Nanobody design against a Propionibrio-independent helical site

Target sequence, a thermonuclease family protein from Propionivibrio: MSFRVFLKNLYCLIFSLAAGSAPAHADIVSGRVVAITDGNTLTLLDATNRRHKVRLAGIDAPELAQDFGQKARTNLSALAFNRQAVADCREFDRYQRELCLVTVSGKDIGLEQVRNGMAWLYPKFSVDQTPQARADYEQAEFQAKIRRFGLWNSKNPTPPWVWRHGLPEE

Starting nanobody sequence: EVQLVESGGGLVQPGGSLRLSCTASGMRGSIYALGWYRQAPGNQRELAATISSNGLTAYADSVKGRFTISRDKNTVYLQMNSLKPEDTAVYYCHLLENDDDGELYEYWGQGTQVTVSS

Predicted structure:
Amino acid sequence: MSFRVFLKNLYCLIFSLAAGSAPAHADIVSGRVVAITDGNTLTLLDATNRRHKVRLAGIDAPELAQDFGQKARTNLSALAFNRQAVADCREFDRYQRELCLVTVSGKDIGLEQVRNGMAWLYPKFSVDQTPQARADYEQAEFQAKIRRFGLWNSKNPTPPWVWRHGLPEE
Amino acid sequence: EVQLVESGGGLVQPGGSLRLSCTASGMRGSIYALGWYRQAPGNQRELAATISSNGLTAYADSVKGRFTISRDKNTVYLQMNSLKPEDTAVYYCHLLENDDDGELYEYWGQGTQVTVSS
């Protein structure tokens, strides 16, 4: 009869100790874009001279070594390089890089990369978006495919997540 | 074999309306998009309107607000309102078929003439 009472007390103690919450992750970074790494990665320099390496949420651009990778990088540079940007960062990837919605002059530049045929929708983030944001990204990708913009001018372009899987892990 | 059966073209006065239909059959895969391209004399074939299997739409800028595309199963309808002489063209039903590997296969109808006399 005492074993259940012990487990109840241990359970309550564990829950009381676990009542401490992990910090909520919400991070707004404002700064000038000082580097473009690839079609979905850039670096902001903030007002305190800190550098923030940022990945655009919701998209996946071709790797630099992949077909269209350099064009995707060049297009992101045209949208953002040397301009003031705001990054709303709500998640980290498994490598501790910030995943952010980035705007330049009120434009969502991840959406612009998709609209111009420079990136795919990233399947993981379609579930986490608001219905309106998901619809905007889905519409942008559909338009780019139908009009054969950018990478969609190729007959059946390889998605970056497929291309990475076919490479040596080094 | 894939078949695209078109109907609804004709002669209309400026400001008038026409409704095109196209029924797709004989696909082995699924419809990715079904819609309409048009070709005026001396011009390249261009998108007019198309609709995806999940209801996403794309329109040429020149027809936006005047044309409405809709789909019921394998039939697509193009409602063309406020027609202008510039809309005069052969309208081709266009199918993008999606296979099991995600490849898109393109098919064209024979075309139907739309003439808007000024």

The site posed a problem of mixed chemistry. A target helix exposed the hydrophobic Phe142 and Ile146 among charged and polar neighbours, including Glu138, Lys145 and, in the following loop, Arg148. A binder had to cover the greasy patch while leaving those charges either solvated or paired.

In the starting design, binder Tyr32 and Ala33 of CDR1 and Thr50, Ser52, Leu56 and Ala58 of CDR2 surrounded target Phe142. Thr50 and framework Leu47 met target Ile146, while CDR3 Glu103 reached target Asn156.

All structures and binding outcomes described here came from a structure prediction model, and none was measured. Numbering is sequential along each chain and follows no antibody scheme; all residues cited from 138 upward are the target's, and the rest are the binder's. Each candidate was built from and compared with the working design, the best up to that point.

1. The first candidate combined p.Thr50Leu, p.Ile51Tyr, p.Ser52Lys and p.Leu56Val in CDR2. Thr50 had rested against target Phe142 and Ile146, Ser52 against Phe142, and Leu56 against Glu138 and Phe142, while Ile51 had only grazed Phe142. The candidate came out far behind in the prediction and was dropped. The model could not place it reliably. Reshaping so much of the surface around Phe142 probably spoiled the fit, but no single replacement could be blamed.

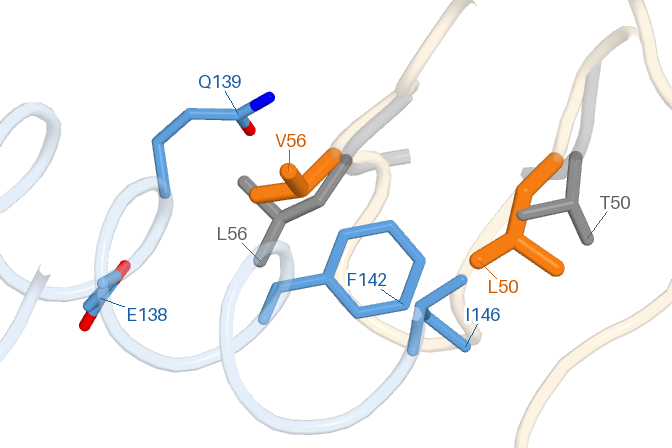
Binder p.Thr50Leu and p.Leu56Val are laid onto the earlier pose, with old side chains gray, new ones orange, and target Glu138, Gln139, Phe142 and Ile146 blue. Throughout, dashed lines are the polar contacts of just the one model drawn; the description keeps to bonds found in a majority of the models.

2. The replacements p.Gly29Tyr in CDR1 and p.Glu106Asp in CDR3 altered residues that had made no consistent contact with the target. Predicted binding was improved, and this became the working design. Asp106 formed a salt bridge with target Arg148, and binder Leu104 settled against target Lys145, while Tyr29 found no lasting partner. The shorter acid may have held its carboxylate in a better place for the arginine, although the two replacements were not tested separately.

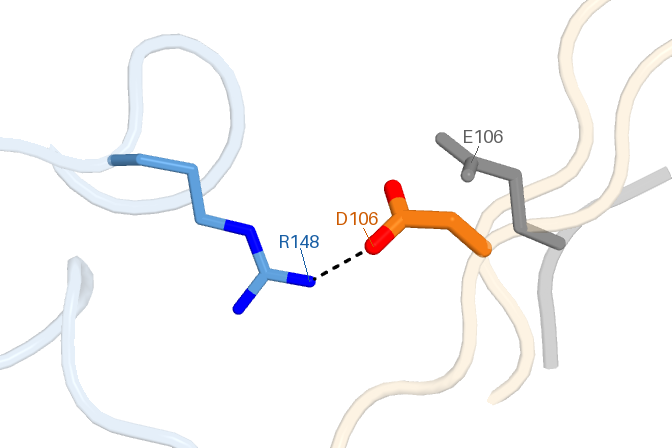
Binder p.Glu106Asp is shown with target Arg148.

3. Next, p.Tyr32Leu was paired with p.Ser52Tyr. Tyr32 had lain against target Phe142 and Lys145, and Ser52 against Phe142. The pair ranked far worse and was not kept. No dependable binding arrangement emerged, so the loss of one ring, the addition of another, or both could have been responsible.

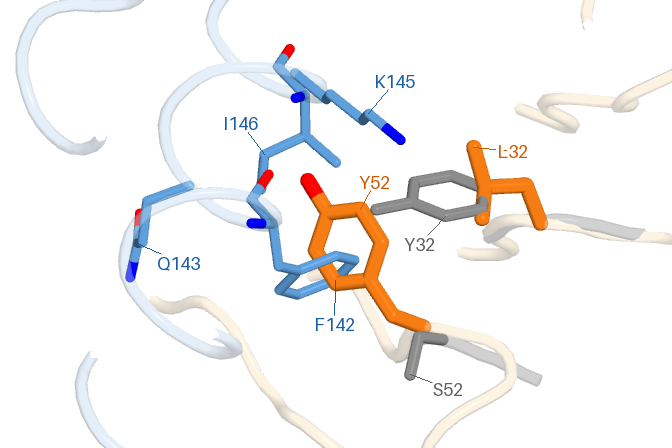
Binder p.Ser52Tyr and p.Tyr32Leu are overlaid on the earlier pose beside target Phe142, Gln143, Lys145 and Ile146.

4. This candidate carried p.Ser52Tyr, p.Leu56Gln, p.Glu103Asp and p.Asp106Leu. Ser52 and Leu56 had flanked target Phe142, with Leu56 also meeting Glu138. Glu103 had hydrogen-bonded to target Asn156, and Asp106 had paired with Arg148. The predicted effect was strongly negative, and the working design stayed. The modelled complex was too uncertain to show whether the CDR2 or CDR3 changes mattered more.

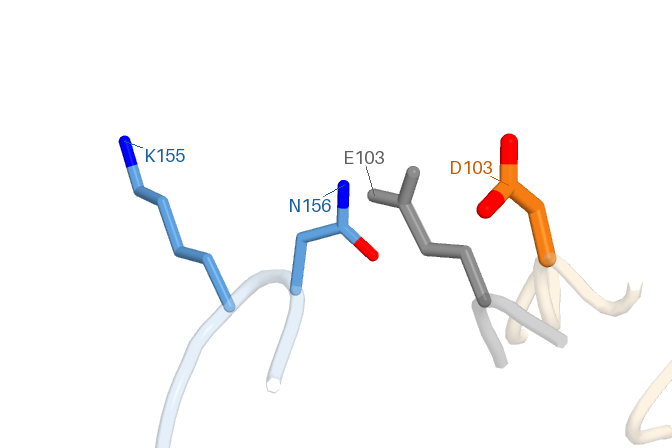
Binder p.Glu103Asp is laid onto the earlier pose near target Lys155 and Asn156.

5. On its own, p.Ser52Ile put a branched hydrocarbon where the small CDR2 serine had touched target Phe142. By the model, this candidate was much less likely to bind, and it was set aside. It had no trustworthy placement on the target. Isoleucine often suits an aromatic neighbour, so the result suggested that this position lacked room or needed the serine hydroxyl.

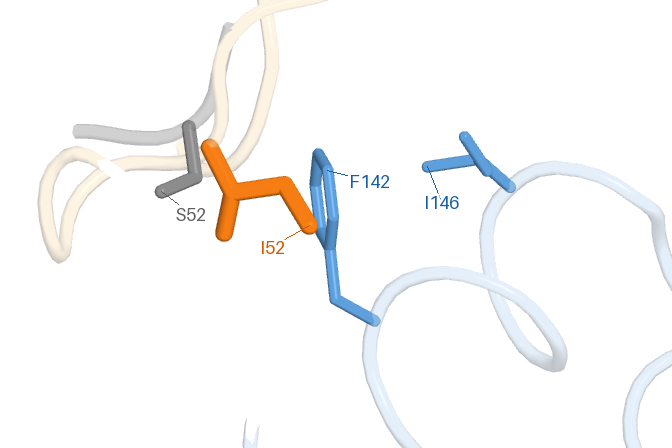
Binder p.Ser52Ile is overlaid on the earlier pose with target Phe142 and Ile146.

6. The single replacement p.Tyr32Leu removed the CDR1 ring that had contacted target Phe142 and Lys145. It ranked worse and was discarded. Leu32 only brushed Phe142, and binder Leu104 lost its contact with Lys145, although Glu103 gained packing and a salt bridge with target Lys155. Tyrosine probably supplied a reach and a flat face that leucine could not match.

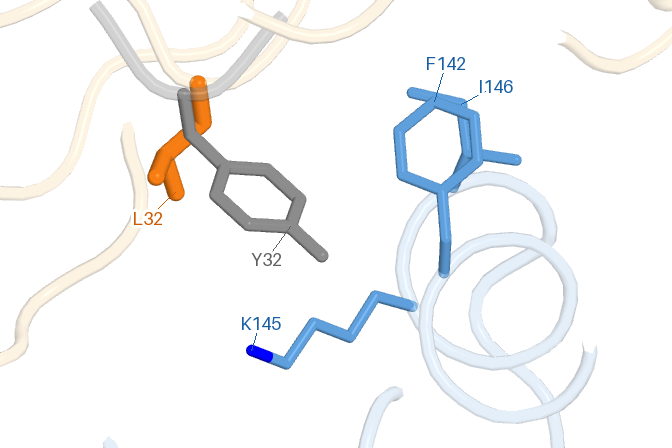
Binder p.Tyr32Leu appears with target Phe142, Lys145 and Ile146.

7. With p.Ser52Met, a long, flexible side chain took the place of the serine beside target Phe142. Predicted binding was sharply reduced, so serine was retained. Met52 still lay against Phe142, and binder Leu56 added a contact with target Gln139. These contacts did not explain the loss, though it agreed with a preference for a small polar residue here.

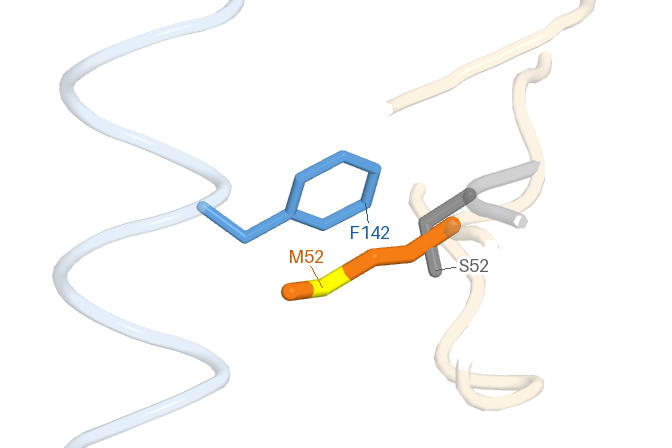
Binder p.Ser52Met is drawn beside target Phe142.

8. The replacements p.Tyr32Ala and p.Asp106Asn removed the ring next to target Phe142 and Lys145 and the charge facing target Arg148. The candidate came out behind in the prediction and was not carried forward. Ala32 made no stable contact, Asn106 scarcely reached Arg148, and binder Tyr105 picked up target Asn156. Lost aromatic packing and the lost salt bridge were both plausible causes.

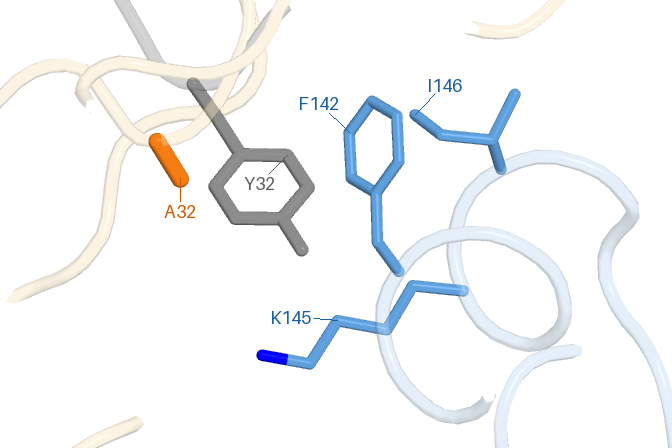
Binder p.Tyr32Ala is shown with target Phe142, Lys145 and Ile146.

9. This candidate brought together p.Ser52Trp, p.Ala58Ser, p.Leu96Met and p.Glu103Leu. Ser52 and Ala58 had bordered target Phe142. In CDR3, Leu96 had skimmed target Ile146 and Arg148, and Glu103 had hydrogen-bonded to Asn156. The set ranked far worse, leaving the working design in place. Its position on the target was unresolved. Tryptophan at 52 was a reasonable suspect given the earlier single replacements, but it was not isolated.

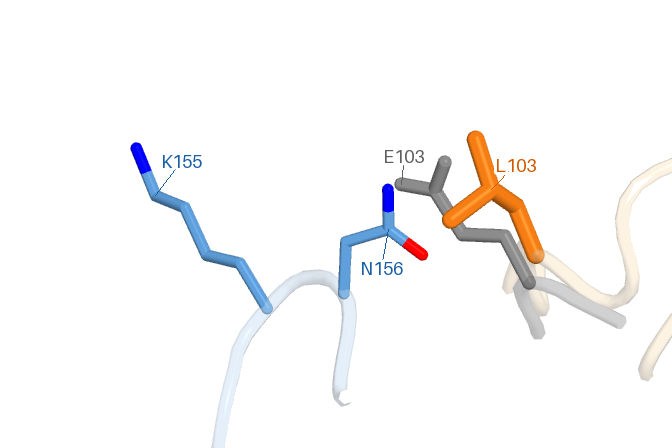
Binder p.Glu103Leu is laid onto the earlier pose with target Lys155 and Asn156.

10. In p.Ser52Pro, a compact ring replaced the serine that had adjoined target Phe142. The predicted effect was large and negative, and the replacement was rejected. The model found no convincing complex. Proline lacks both the hydroxyl and the backbone NH and restricts the chain, so it may have disturbed the shape of CDR2.

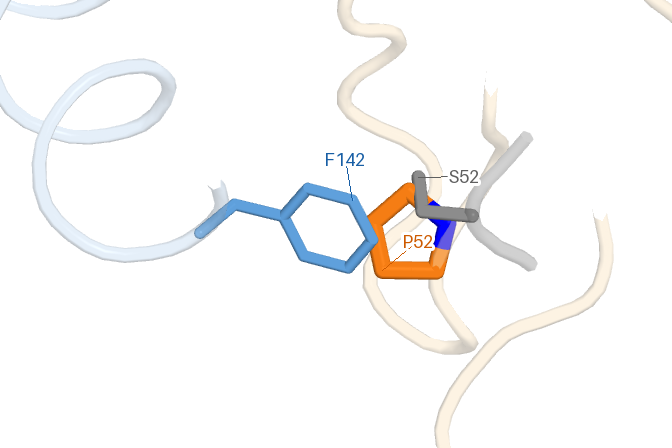
Binder p.Ser52Pro appears next to target Phe142.

11. The replacement p.Asp106Trp exchanged the CDR3 salt-bridge partner of target Arg148 for a large aromatic residue. This candidate came out ahead in the prediction and became the working design. Trp106 lay against both Ile146 and Arg148. An indole can cover hydrophobic surface and associate with an arginine, which apparently more than offset the lost charge pair.

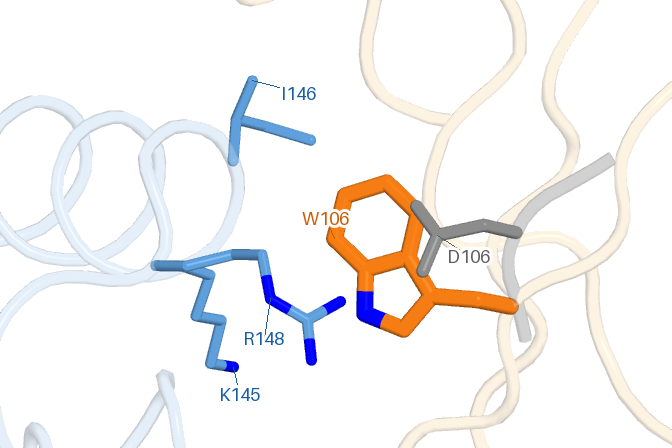
Binder p.Asp106Trp is drawn with target Lys145, Ile146 and Arg148.

12. Two CDR3 replacements followed, p.Asn98Ser and p.Trp106Asp. Asn98 had lacked a regular target contact, whereas Trp106 had covered target Ile146 and Arg148. The model rated the candidate less likely to bind, and it was dropped. Asp106 restored the salt bridge, and Ser98 remained without a steady partner. Losing the tryptophan's packing was the likelier cause, mirroring the previous candidate.

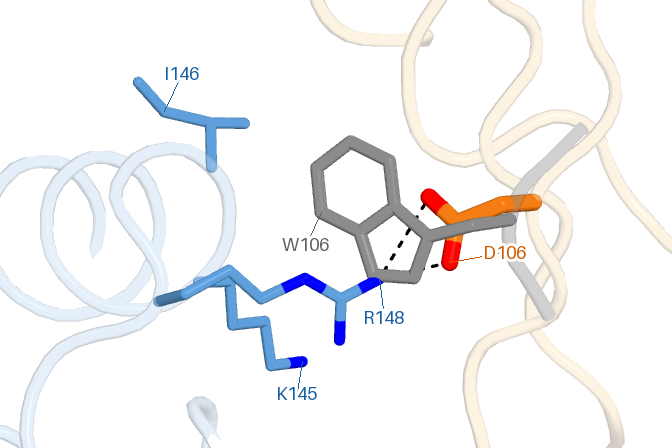
Binder p.Trp106Asp is shown beside target Lys145, Ile146 and Arg148.

13. Alone, p.Trp106Glu returned the original acid to the position that had spanned target Ile146 and Arg148. Predicted binding was reduced, so tryptophan stayed. Glu106 made only marginal contact with Arg148, and binder Leu104 came away from target Trp152. Negative charge alone seemed insufficient, since glutamate again failed to form the bridge that aspartate had made.

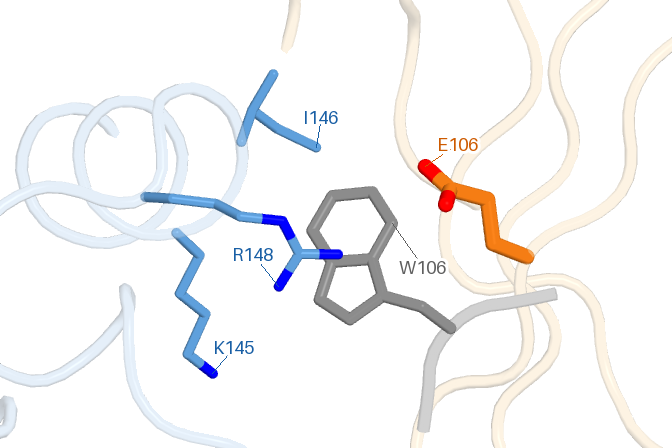
Binder p.Trp106Glu appears with target Lys145, Ile146 and Arg148.

14. This candidate combined p.Ala58Leu in CDR2 with p.Asn98Ser, p.Asp101Gly and p.Trp106Asp in CDR3. Ala58 had touched target Phe142, Asn98 had held no steady contact, Asp101 had grazed Pro159 and Val162, and Trp106 had covered Ile146 and Arg148. The predicted effect was positive, and all four entered the working design. The binder shifted, with Leu58 reaching across Phe142, Gln143 and Ile146. Asp106 bridged to Arg148, Gly101 lightly met Pro157 and Pro159, and Ser98 still lacked a partner. Binder Leu104 gained packing and a backbone hydrogen bond with Arg148. In exchange, Leu47 left Ile146, and the hydrogen bonds from Tyr37 to the Ile146 backbone and from the Tyr59 backbone to Arg148 disappeared. Because the replacements at 98 and 106 had ranked worse as a pair, the gain probably involved Leu58, Gly101 or both. Leucine may have covered the helix more fully, while glycine may have let CDR3 adjust.

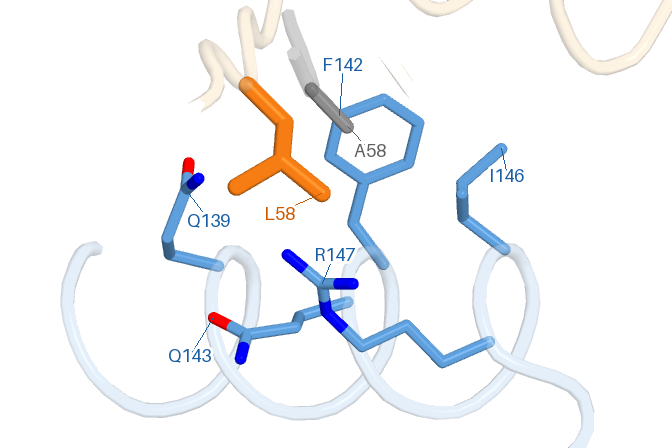
Binder p.Ala58Leu is drawn among target Gln139, Phe142, Gln143, Ile146 and Arg147.

15. The pair p.Leu56Gly and p.Leu104Lys changed a leucine in each of CDR2 and CDR3. Leu56 had rested on target Glu138 and Phe142, and Leu104 on Lys145, Arg148 and Trp152, with its backbone bonded to Arg148. The candidate fell far behind in the prediction and was discarded. No reliable contacts could be read. Glycine presumably uncovered part of Phe142, and lysine may have been repelled by its positive neighbours, but their effects could not be separated.

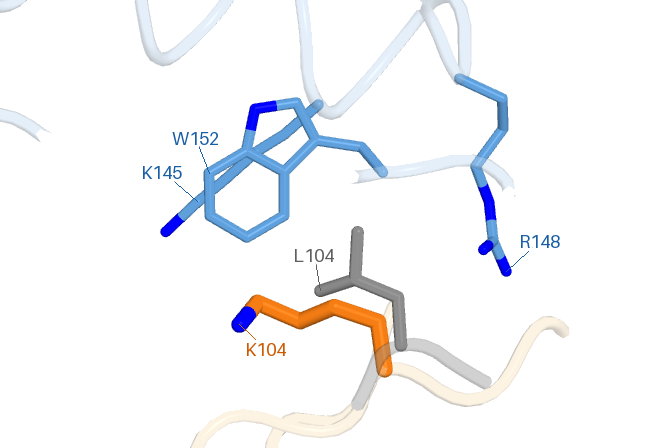
Binder p.Leu104Lys is overlaid on the earlier pose beside target Lys145, Arg148 and Trp152.

16. The replacements p.Leu56Met and p.Leu96Ile kept both positions hydrophobic. Leu56 had contacted target Glu138 and Phe142, and Leu96 had by then settled against Ile146. The candidate ranked worse, and both leucines were retained. Met56 kept the same partners, but Ile96 hardly reached Ile146, and binder Leu104 lost target Trp152. Isoleucine's different branching may have loosened the CDR3 packing, though methionine could also have contributed.

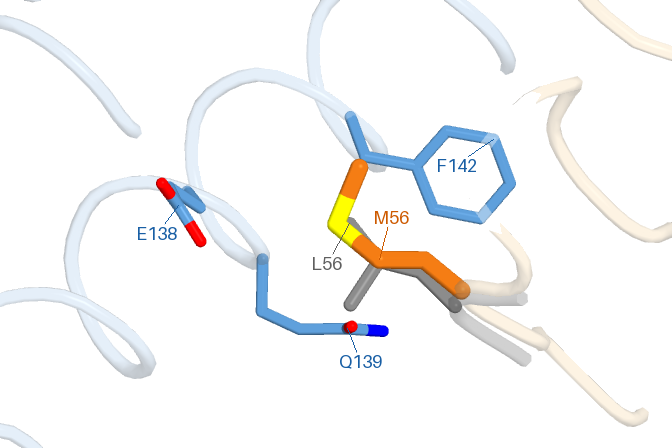
Binder p.Leu56Met is shown with target Glu138, Gln139 and Phe142.

Candidate 14 was the best design overall, differing from the start by p.Gly29Tyr, p.Ala58Leu, p.Asn98Ser, p.Asp101Gly and p.Glu106Asp. It ranked far better than the starting nanobody in the prediction, and its interface was modelled with moderate confidence.

Final nanobody sequence: EVQLVESGGGLVQPGGSLRLSCTASGMRYSIYALGWYRQAPGNQRELAATISSNGLTLYADSVKGRFTISRDKNTVYLQMNSLKPEDTAVYYCHLLESDDGGELYDYWGQGTQVTVSS

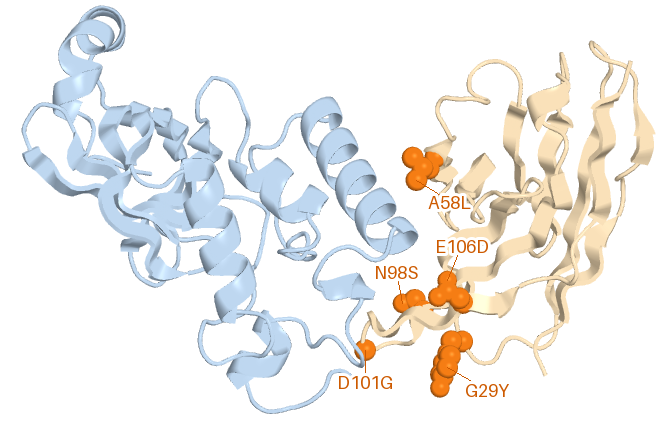
The whole final complex is shown with the target pale blue, the binder pale orange, and side chains that differ from the start as orange spheres.

The predictions favored a binder that enclosed target Phe142 and Ile146 with closely fitting side chains: an aromatic Tyr32, a small Ser52, Thr50, and leucines at 56, 58 and 96. The evidence was most direct at 32 and 52, since the other positions changed only in combinations. At the edges, the Thr57 backbone bonded to target Gln139, Glu103 met Asn156, and the nonpolar Leu104 lay among Lys145, Arg148 and Trp152. Position 106 did best when it engaged target Arg148, either with aspartate's salt bridge or with tryptophan's packing. Tryptophan won the direct comparison but was never tried in the shifted pose. The predictions argued most strongly against bulk or proline at 52. They also disfavored losing the ring at 32, glutamate at 106 and, less certainly, glycine at 56 or a positive charge at 104.